A glycine sits in the loop just past the end of a helix in this target, a transcriptional regulator from Fusibacter (the sequence may cover only one domain). That loop and the helix before it formed the core of the site for an antibody Fv. All the structures and binding effects described here are model predictions, and none should be taken as an experimental result.

Target sequence: MSFKKIDVKRTVNELRKDNEFNEIYLEIEKEYELIRQVVDTRKQIGMTQKNLADKVGISQQEISRFEREKHIPKLSNFIRILDALGLEMKIEKKDRISQ

Starting Fv: VH: DVQLQESGPSLVKPSQTLSLTCSVTGDSVAKNAWSWIRKFPGNRLEYMGYVNYAGDALYNPSLKSRISITRDTSKNQYYLDLNSVTTEDTATYYCANALLEYWGQGTLVTVSA VL: DIVLTQSPATLSVTPGNSVSLSCRASQSVLSYLHWYQQKSHESPRLLIKYGTKLMSGIPSRFRGRGRGTRFRLSINSVETEDFGMYFCQQRDEQPYTFGGGTKLEIK

Here is the predicted structure of the unmutated complex.
């Protein structure tokens, strides 16, 4: 067995050519995009983190951790956050026959 | 398509109140938050504050008790009042939505004796 | 308040060349940093959200990179319509703040 020197400076693009790494990367990006949409909605209407926390019934610190991408709340709290912002989550069946 | 347009006087005397109106079309003033921003001579931008969906305002602390941002949802308008102005308040004033994606044209307000 | 420091203050370029503009935040704003263009006698126009997301209708020669405290805006093959002021802006924490701007001008 022989070892090659590894270029420790790899771009995300080189890593994304690995199918497994690219799938994990895309999943993480979807989570961040969802958080950003929720944050934008709160800011679009001008609701403070404290206002949102009070309306949901959780601490302002929990809202802050969610928005700063440090903690994903459990599903029930996430749904309450969406409801407090006038958002709803839809589950739709993908209708893909020719794929 | 959201459009915003500022209106008001272009000249205000020192110690008076600067009052501006933003007219909004293509969205409801009642449903969202709406901002005021100003650009000083020399290209410095300052976020002034907003009025939110509930009619509550948040102000930049640098403006403290001099600023008031209010709305009239029946006219689909919101307003800026800046009290006790000085020549240092000379700027181009913009209205914009809360996310700063849609901006008015801007209106230059000069504070001069 | 979060201070955004833009550099350089002025950047002279011949059309067709590429440039990079810098924005540094006094504390982490995660990805809540945005880029605006303002041409003479126009309102600011949002180019890039969240450090990297190109807005619809903005040419692909514009590209944003960065997170945390250090952000860059790149313009590949500058065109004559690109000259003007560029501002970074944070919306992580009130009051929202802008950088001092970079003037992109013809060399």
């Amino acid at each position: 067995m022989s070892f090659k020197k590894i270029d420790v400076k790899r771009t995300v693009n080189e890593l994304r050519k690995d199918n497994e790494f690219n799938e994990i990367y895309l999943e993480i990006e979807k989570e961040y995009e969802l958080i950003r949409q929720v944050v934008d909605t709160r800011k679009q209407i001008g609701m403070t983190q404290k206002n949102l926390a009070d309306k949901v019934g959780i601490s302002q610190q929990e809202i802050s951790r969610f928005e700063r991408e440090k903690h994903i709340p459990k599903l029930s709290n996430f749904i309450r956050i969406l409801d407090a912002l006038g958002l709803e989550m839809k589950i739709e069946k993908k209708d893909r026959i020719s794929q | 398509d959201v459009q915003l347009q500022e209106s008001g006087p272009s000249l205000v005397k020192p110690s008076q109140t600067l009052s501006l109106t933003c007219s909004v079309t293509g969205d409801s003033v009642a449903k969202n938050a709406w901002s005021w921003i100003r650009k000083f001579p020399g290209n410095r931008l300052e976020y002034m504050g907003y009025v939110n969906y509930a009619g509550d305002a948040l102000y930049n602390p640098s403006l403290k008790s001099r600023i008031s941002i209010t709305r009239d949802t029946s006219k689909n308008q919101y307003y800026l009042d800046l009290n006790s102005v000085t020549t240092e308040d000379t700027a181009t004033y913009y209205c914009a939505n809360a996310l700063l994606e849609y901006w008015g044209q801007g209106t230059l307000v000069t504070v001069s004796a | 308040d979060i201070v955004l420091t833009q550099s350089p203050a002025t950047l002279s370029v011949t059309p067709g060349n590429s440039v990079s503009l810098s924005c540094r935040a006094s504390q982490s704003v995660l990805s809540y940093l945005h880029w605006y263009q303002q041409k003479s006698h126009e309102s600011p126009r949002l180019l890039i959200k969240y450090g990297t997301k190109l807005m619809s209708g903005i040419p692909s020669r514009f590209r944003g990179r960065g997170r945390g405290t250090r952000f860059r805006l790149s313009i590949n093959s500058v065109e004559t319509e690109d000259f003007g002021m560029y501002f970074c802006q944070q919306r992580d924490e009130q009051p929202y703040t802008f950088g001092g701007g970079t003037k992109l001008e013809i060399k």

Numbering is sequential along each chain. Antibody residues are labelled heavy or light, and unlabelled residues belong to the target. At the start, the heavy chain lay over Q44, I45, G46 and M47, the light chain faced R36, V39 and R68, and both reached D40 and K43. Each mutant was built on and compared with the best design so far, called the template.

## Mutant 1: heavy Y50R

Heavy Y50R ranked about level with the template. In CDR-H2, the tyrosine had rested against G46 and hydrogen-bonded to its backbone. Arginine kept the bond but gave up the packing, while heavy E101 came near the like-charged D40. The ring seemed dispensable, and the starting design remained the template.

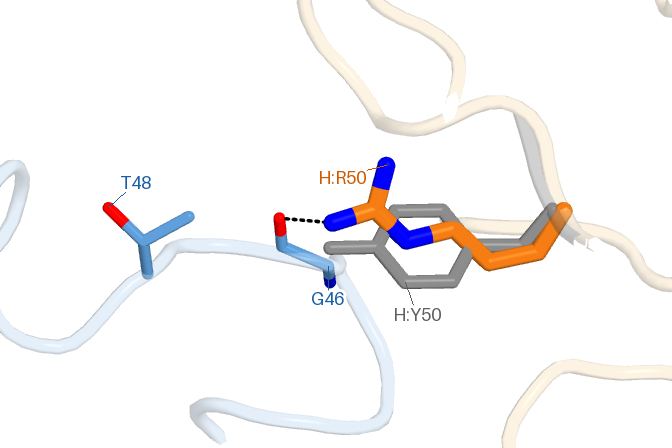
Heavy Y50R beside target G46 and T48, with the old side chain in gray, the new one in orange and target residues in blue. In every panel, a dashed line is a polar contact in that particular model; the text goes by what most predictions agree on, which may be fewer bonds.

## Mutant 2: light K53H

Computed binding hardly moved with light K53H. This CDR-L2 lysine had only grazed E33, and histidine found no lasting contact, as might be expected at the edge of an interface. A hydrogen bond from light S31 to R36 also disappeared, at no evident cost. The substitution was not kept.

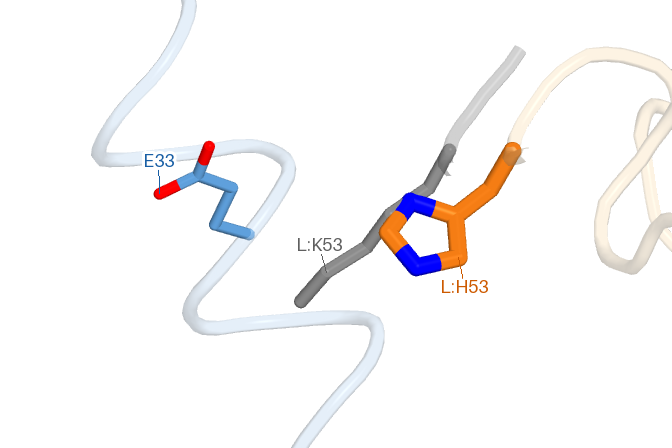
Light K53H near target E33.

## Mutant 3: light Y50D

Light Y50D gave a predicted gain. The CDR-L2 tyrosine had packed against R36 and hydrogen-bonded to its backbone and to D40. Aspartate lost all that and sat close to the negative D40, so its own contacts did not explain the result.

Elsewhere, light R91 formed a salt bridge with D40 and heavy N32 settled against Q44, although light K53 approached the positive R36 and light Y32 lost its bond to the E67 backbone. Removing the ring may have let the interface settle differently. This mutant became the template.

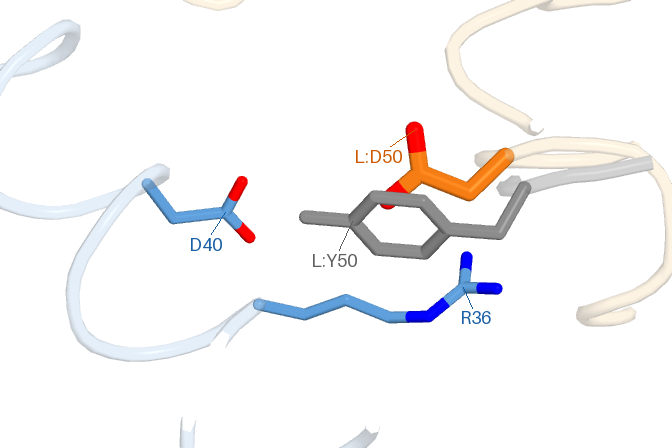
Light Y50D with target R36 and D40.

## Mutant 4: light R91Y

With light R91Y, computed binding went up. The CDR-L3 arginine had paired with D40, but it also put positive charge beside K43. Tyrosine hydrogen-bonded to D40, kept the backbone bond to K43 and packed against that lysine.

An aromatic ring can lie along a lysine's hydrocarbon stem without repelling its tip. That probably outweighed losing the salt bridges to D40 from both this position and framework residue light K49. The substitution was carried forward.

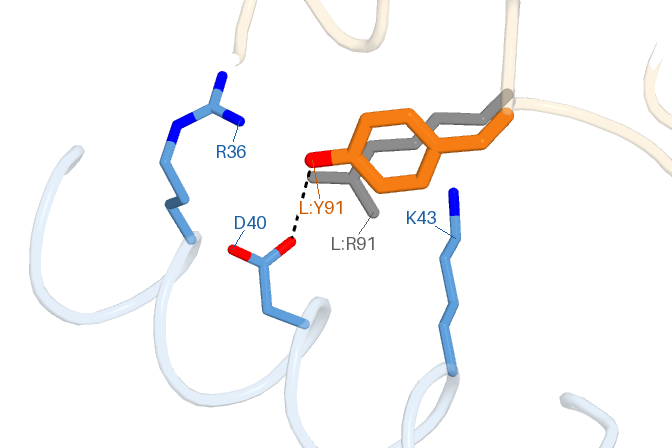
Light R91Y among target R36, D40 and K43.

## Mutant 5: heavy N52H

Heavy N52H was computed to be unfavorable. The CDR-H2 asparagine had both touched G46 and hydrogen-bonded to its backbone, whereas histidine only touched it. Glycine allows a close approach to the main chain, and a ring may have fitted that space less well than a small amide. The template kept its asparagine.

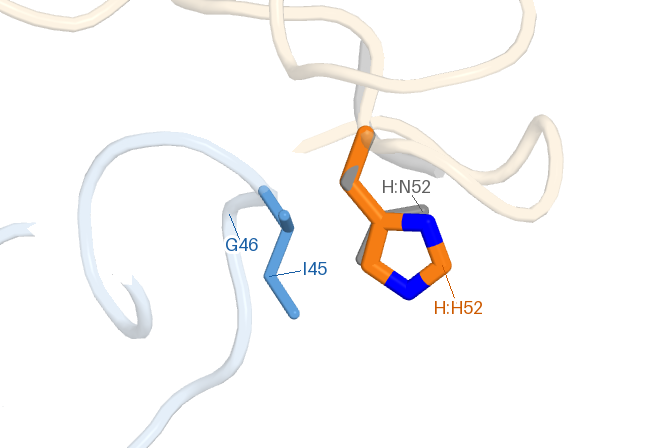
Heavy N52H next to target I45 and G46.

## Mutant 6: heavy Y53N and heavy A98T

The combination of heavy Y53N and heavy A98T ranked worse. At CDR-H2 position 53, asparagine preserved the backbone bond and packing with I45 but no longer reached M47. In CDR-H3, alanine had sat against Q44, while threonine merely brushed K43. Light R67 also came near the like-charged R36. Either loss of packing could have been responsible, and neither substitution was kept.

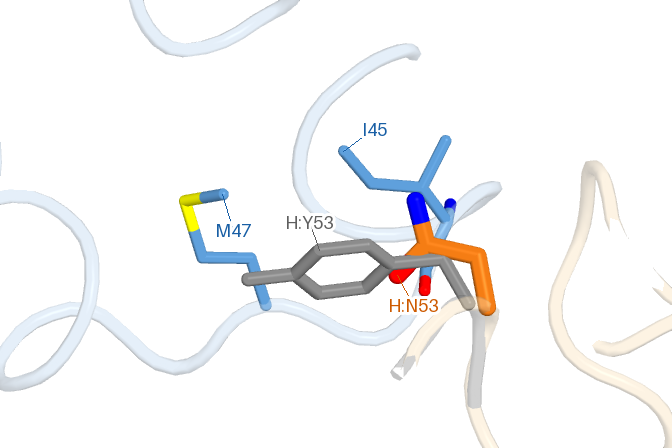
Heavy Y53N with target I45 and M47.

## Mutant 7: heavy N52Y

Heavy N52Y brought a large predicted loss. Like histidine, tyrosine stayed against G46 without the asparagine's hydrogen bond. This time the disturbance spread: heavy A33 came off I45, light R67 approached the positive K70, and light Y32 picked up packing on K43. The bigger ring doing more damage suggested that space here was tight. The mutant was dropped.

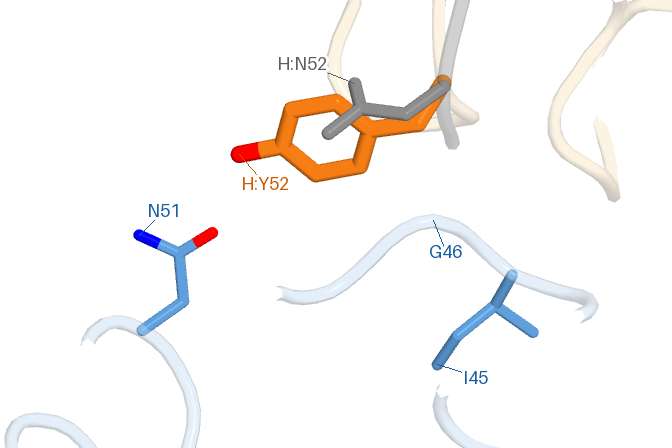
Heavy N52Y near target I45, G46 and N51.

## Mutant 8: heavy N52D and heavy L99R

Together, heavy N52D and heavy L99R left computed binding about where it was. Aspartate, close to asparagine in size, touched G46 but lacked the backbone bond. In CDR-H3, leucine had packed against D40, K43 and Q44; arginine retained the K43 packing and formed a salt bridge with D40.

Heavy N32 also bonded to Q44, light Y32 packed on K43, and light D50 was no longer close to D40. Both substitutions may have been harmless, or one may have offset the other. The template was unchanged.

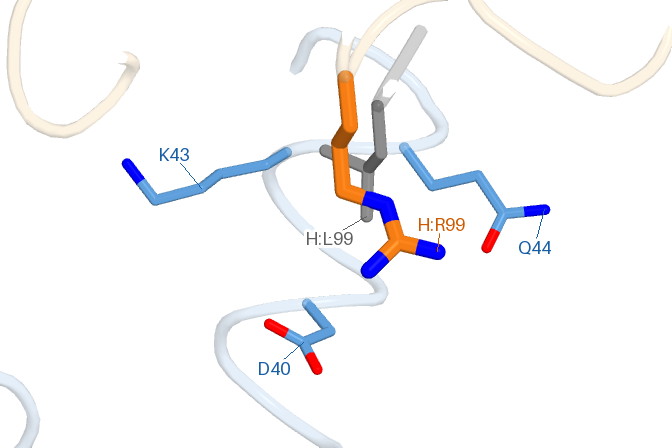
Heavy L99R facing target D40, K43 and Q44.

## Mutant 9: heavy N32L and light S31D

Heavy N32L with light S31D ranked better. In CDR-H1, leucine packed against Q44, where asparagine had been making only glancing contact with Q44 and I45. In CDR-L1, aspartate turned the serine's hydrogen bond to R36 into a salt bridge, a natural match for an arginine.

Light Y91 also gained a hydrogen bond to R36, and light Y32 packed on K43. This mutant alone could not divide the credit between its substitutions, and both entered the template.

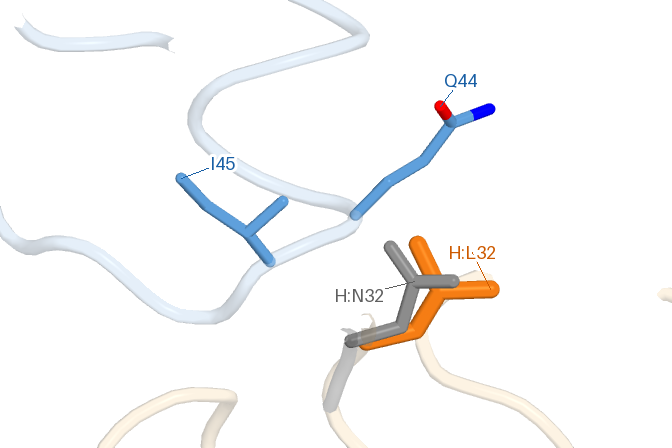
Heavy N32L beside target Q44 and I45.

## Mutant 10: heavy Y50H

Heavy Y50H produced neither a predicted gain nor a loss. Histidine gave up the tyrosine's hydrogen bond and scarcely reached G46. Together with the earlier arginine result, this suggested that neither the bond nor the packing at this position mattered much. Tyrosine stayed.

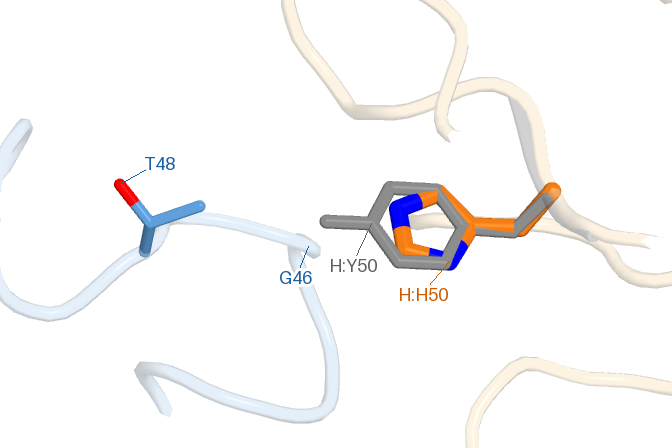
Heavy Y50H near target G46 and T48.

## Mutant 11: heavy K31F and heavy A33I

Computed binding went down when heavy K31F and heavy A33I were combined in CDR-H1. Phenylalanine, like the lysine before it, only skimmed I45. Isoleucine kept the alanine's backbone bond to Q44 and contact with I45, and added packing on Q44.

Heavy L32 also reached I45, but heavy L99 lost K43. A branched residue so near the target backbone may have shifted the fit, though the phenylalanine could not be ruled out. Both were discarded.

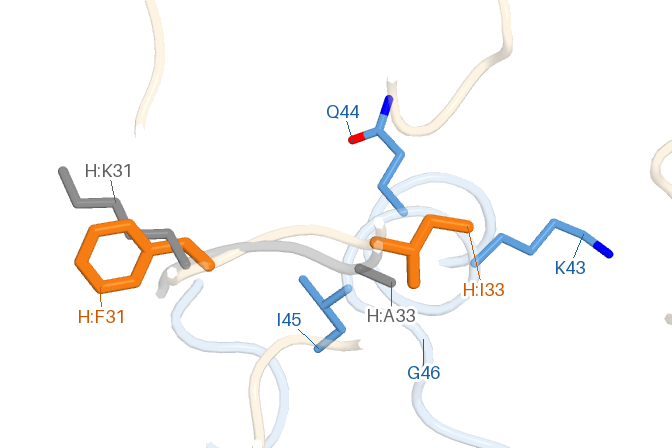
Heavy A33I and heavy K31F with target K43, Q44, I45 and G46.

## Mutant 12: heavy Y53Q and light D31W

Pairing heavy Y53Q with light D31W was expected to hurt binding. Glutamine held on to I45 but lost M47, just as asparagine had. Tryptophan replaced the salt bridge to R36 with packing alone.

Around R36, light Y32 lost its packing, light Y91 lost its hydrogen bond, and the positive light K53 moved closer. Either substitution, or both, could have caused the drop, and the template stood.

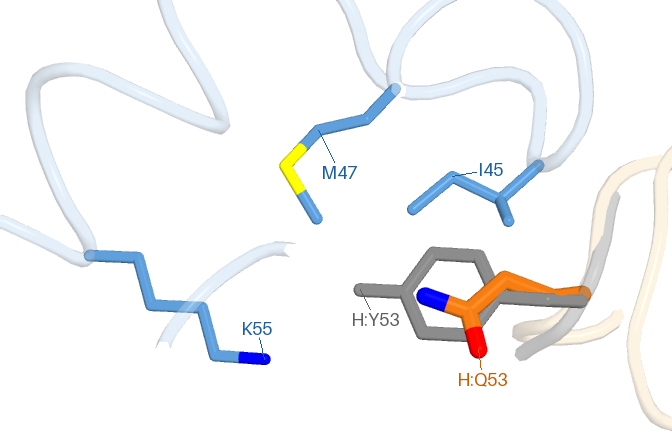
Heavy Y53Q with target I45, M47 and K55.

## Mutant 13: heavy Y53F

Heavy Y53F was computed to be neutral. Phenylalanine reproduced the tyrosine's backbone bond with I45 and its packing on I45 and M47, so the hydroxyl appeared unnecessary. A ring covering these hydrophobic side chains looked like the useful feature, although the polar replacements had only been tried alongside other substitutions. Tyrosine was retained.

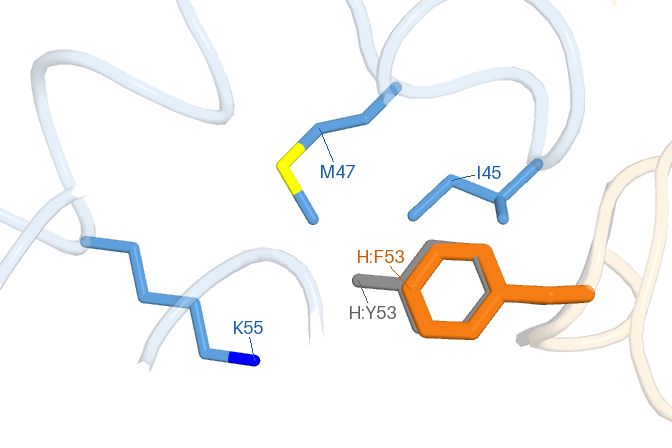
Heavy Y53F with target I45, M47 and K55.

## Mutant 14: heavy L32A

Heavy L32A ranked much the same as the template. Alanine gave up the leucine's packing on Q44 and made only faint contact with Q44 and I45. That packing therefore seemed to add little, which pointed indirectly to light S31D as the likelier source of the predicted gain in mutant 9. Leucine remained in place.

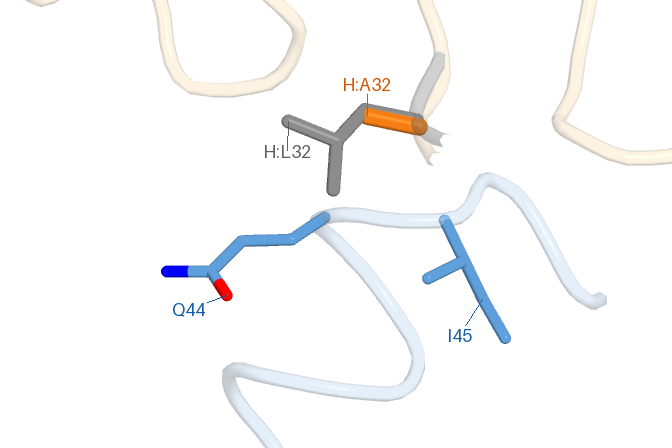
Heavy L32A beside target Q44 and I45.

## Mutant 15: heavy L99H

Heavy L99H led to a predicted loss. In this template the leucine lay against K43 and Q44, and histidine touched these as well as D40, so no missing contact explained the outcome. Perhaps a rigid polar ring followed the lysine and glutamine stems less well than leucine, or the flexible arginine tried earlier. It was not adopted.

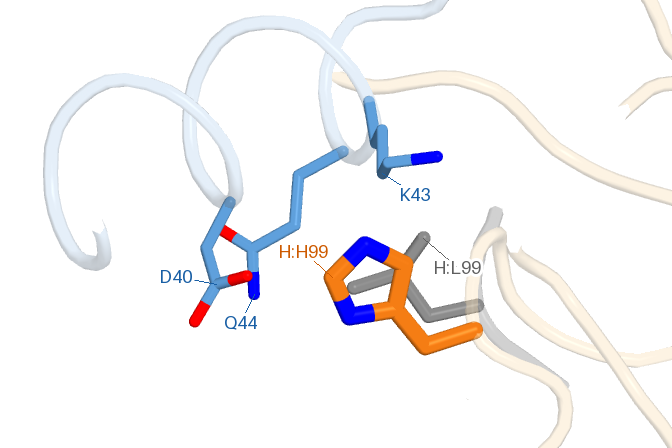
Heavy L99H facing target D40, K43 and Q44.

## Mutant 16: light L30K and light Y32S

Light L30K plus light Y32S was computed to be unfavorable. In CDR-L1, leucine had packed against R68, which the like-charged lysine hardly touched. Tyrosine had covered R36, V39 and K43, whereas serine just grazed K43.

The light D92 salt bridge to R68 and the light Y91 bond to R36 also went, and light K53 approached R36. Lost packing and added positive charge were both plausible causes. Neither substitution was carried forward.

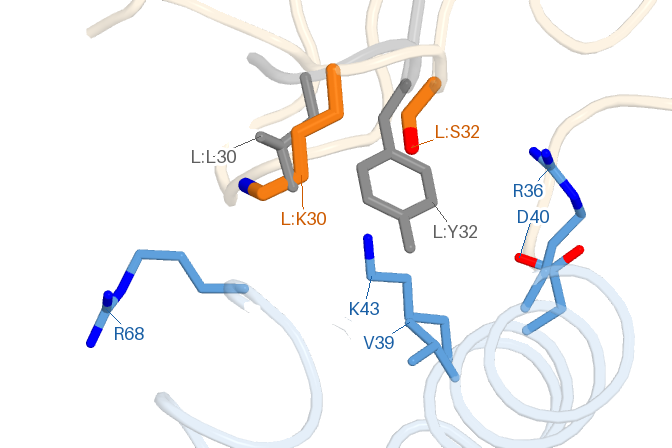
Light Y32S and light L30K with target R36, V39, D40, K43 and R68.

## The resulting design and what the target wants

The best design overall was mutant 9, carrying light S31D, Y50D and R91Y together with heavy N32L. It ranked far better than the start, and its predicted interface was of moderate confidence.

Final Fv: VH: DVQLQESGPSLVKPSQTLSLTCSVTGDSVAKLAWSWIRKFPGNRLEYMGYVNYAGDALYNPSLKSRISITRDTSKNQYYLDLNSVTTEDTATYYCANALLEYWGQGTLVTVSA VL: DIVLTQSPATLSVTPGNSVSLSCRASQSVLDYLHWYQQKSHESPRLLIKDGTKLMSGIPSRFRGRGRGTRFRLSINSVETEDFGMYFCQQYDEQPYTFGGGTKLEIK

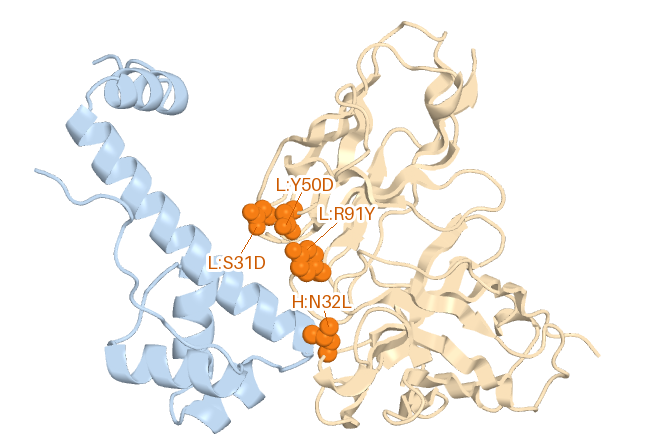
The whole final complex, with the target in pale blue, the Fv in pale orange and the side chains that differ from the start as orange spheres.

On the light chain, the predictions favored acidic residues facing the target's arginines. In the final model, light D31 and D50 paired with R36, and light D92 with R68. Around these they favored neutral packing residues: light Y91 on K43, light Y32 across R36, V39 and K43, and light L30 on R68, although the last two were only changed together. Positive charge at light 91, and possibly at light 30, was best avoided.

On the heavy chain, the predictions favored a close fit to the helix end and glycine loop. That meant a compact polar residue such as asparagine at heavy 52 against G46, probably an aromatic ring at heavy 53 over I45 and M47, and leucine rather than histidine at heavy 99 against K43 and Q44. Alanines at heavy 33 and 98 looked safest, on evidence from paired substitutions only. Heavy 32, heavy 50 and light 53 tolerated the changes tried, while the clearest thing to avoid was a bulky ring at heavy 52.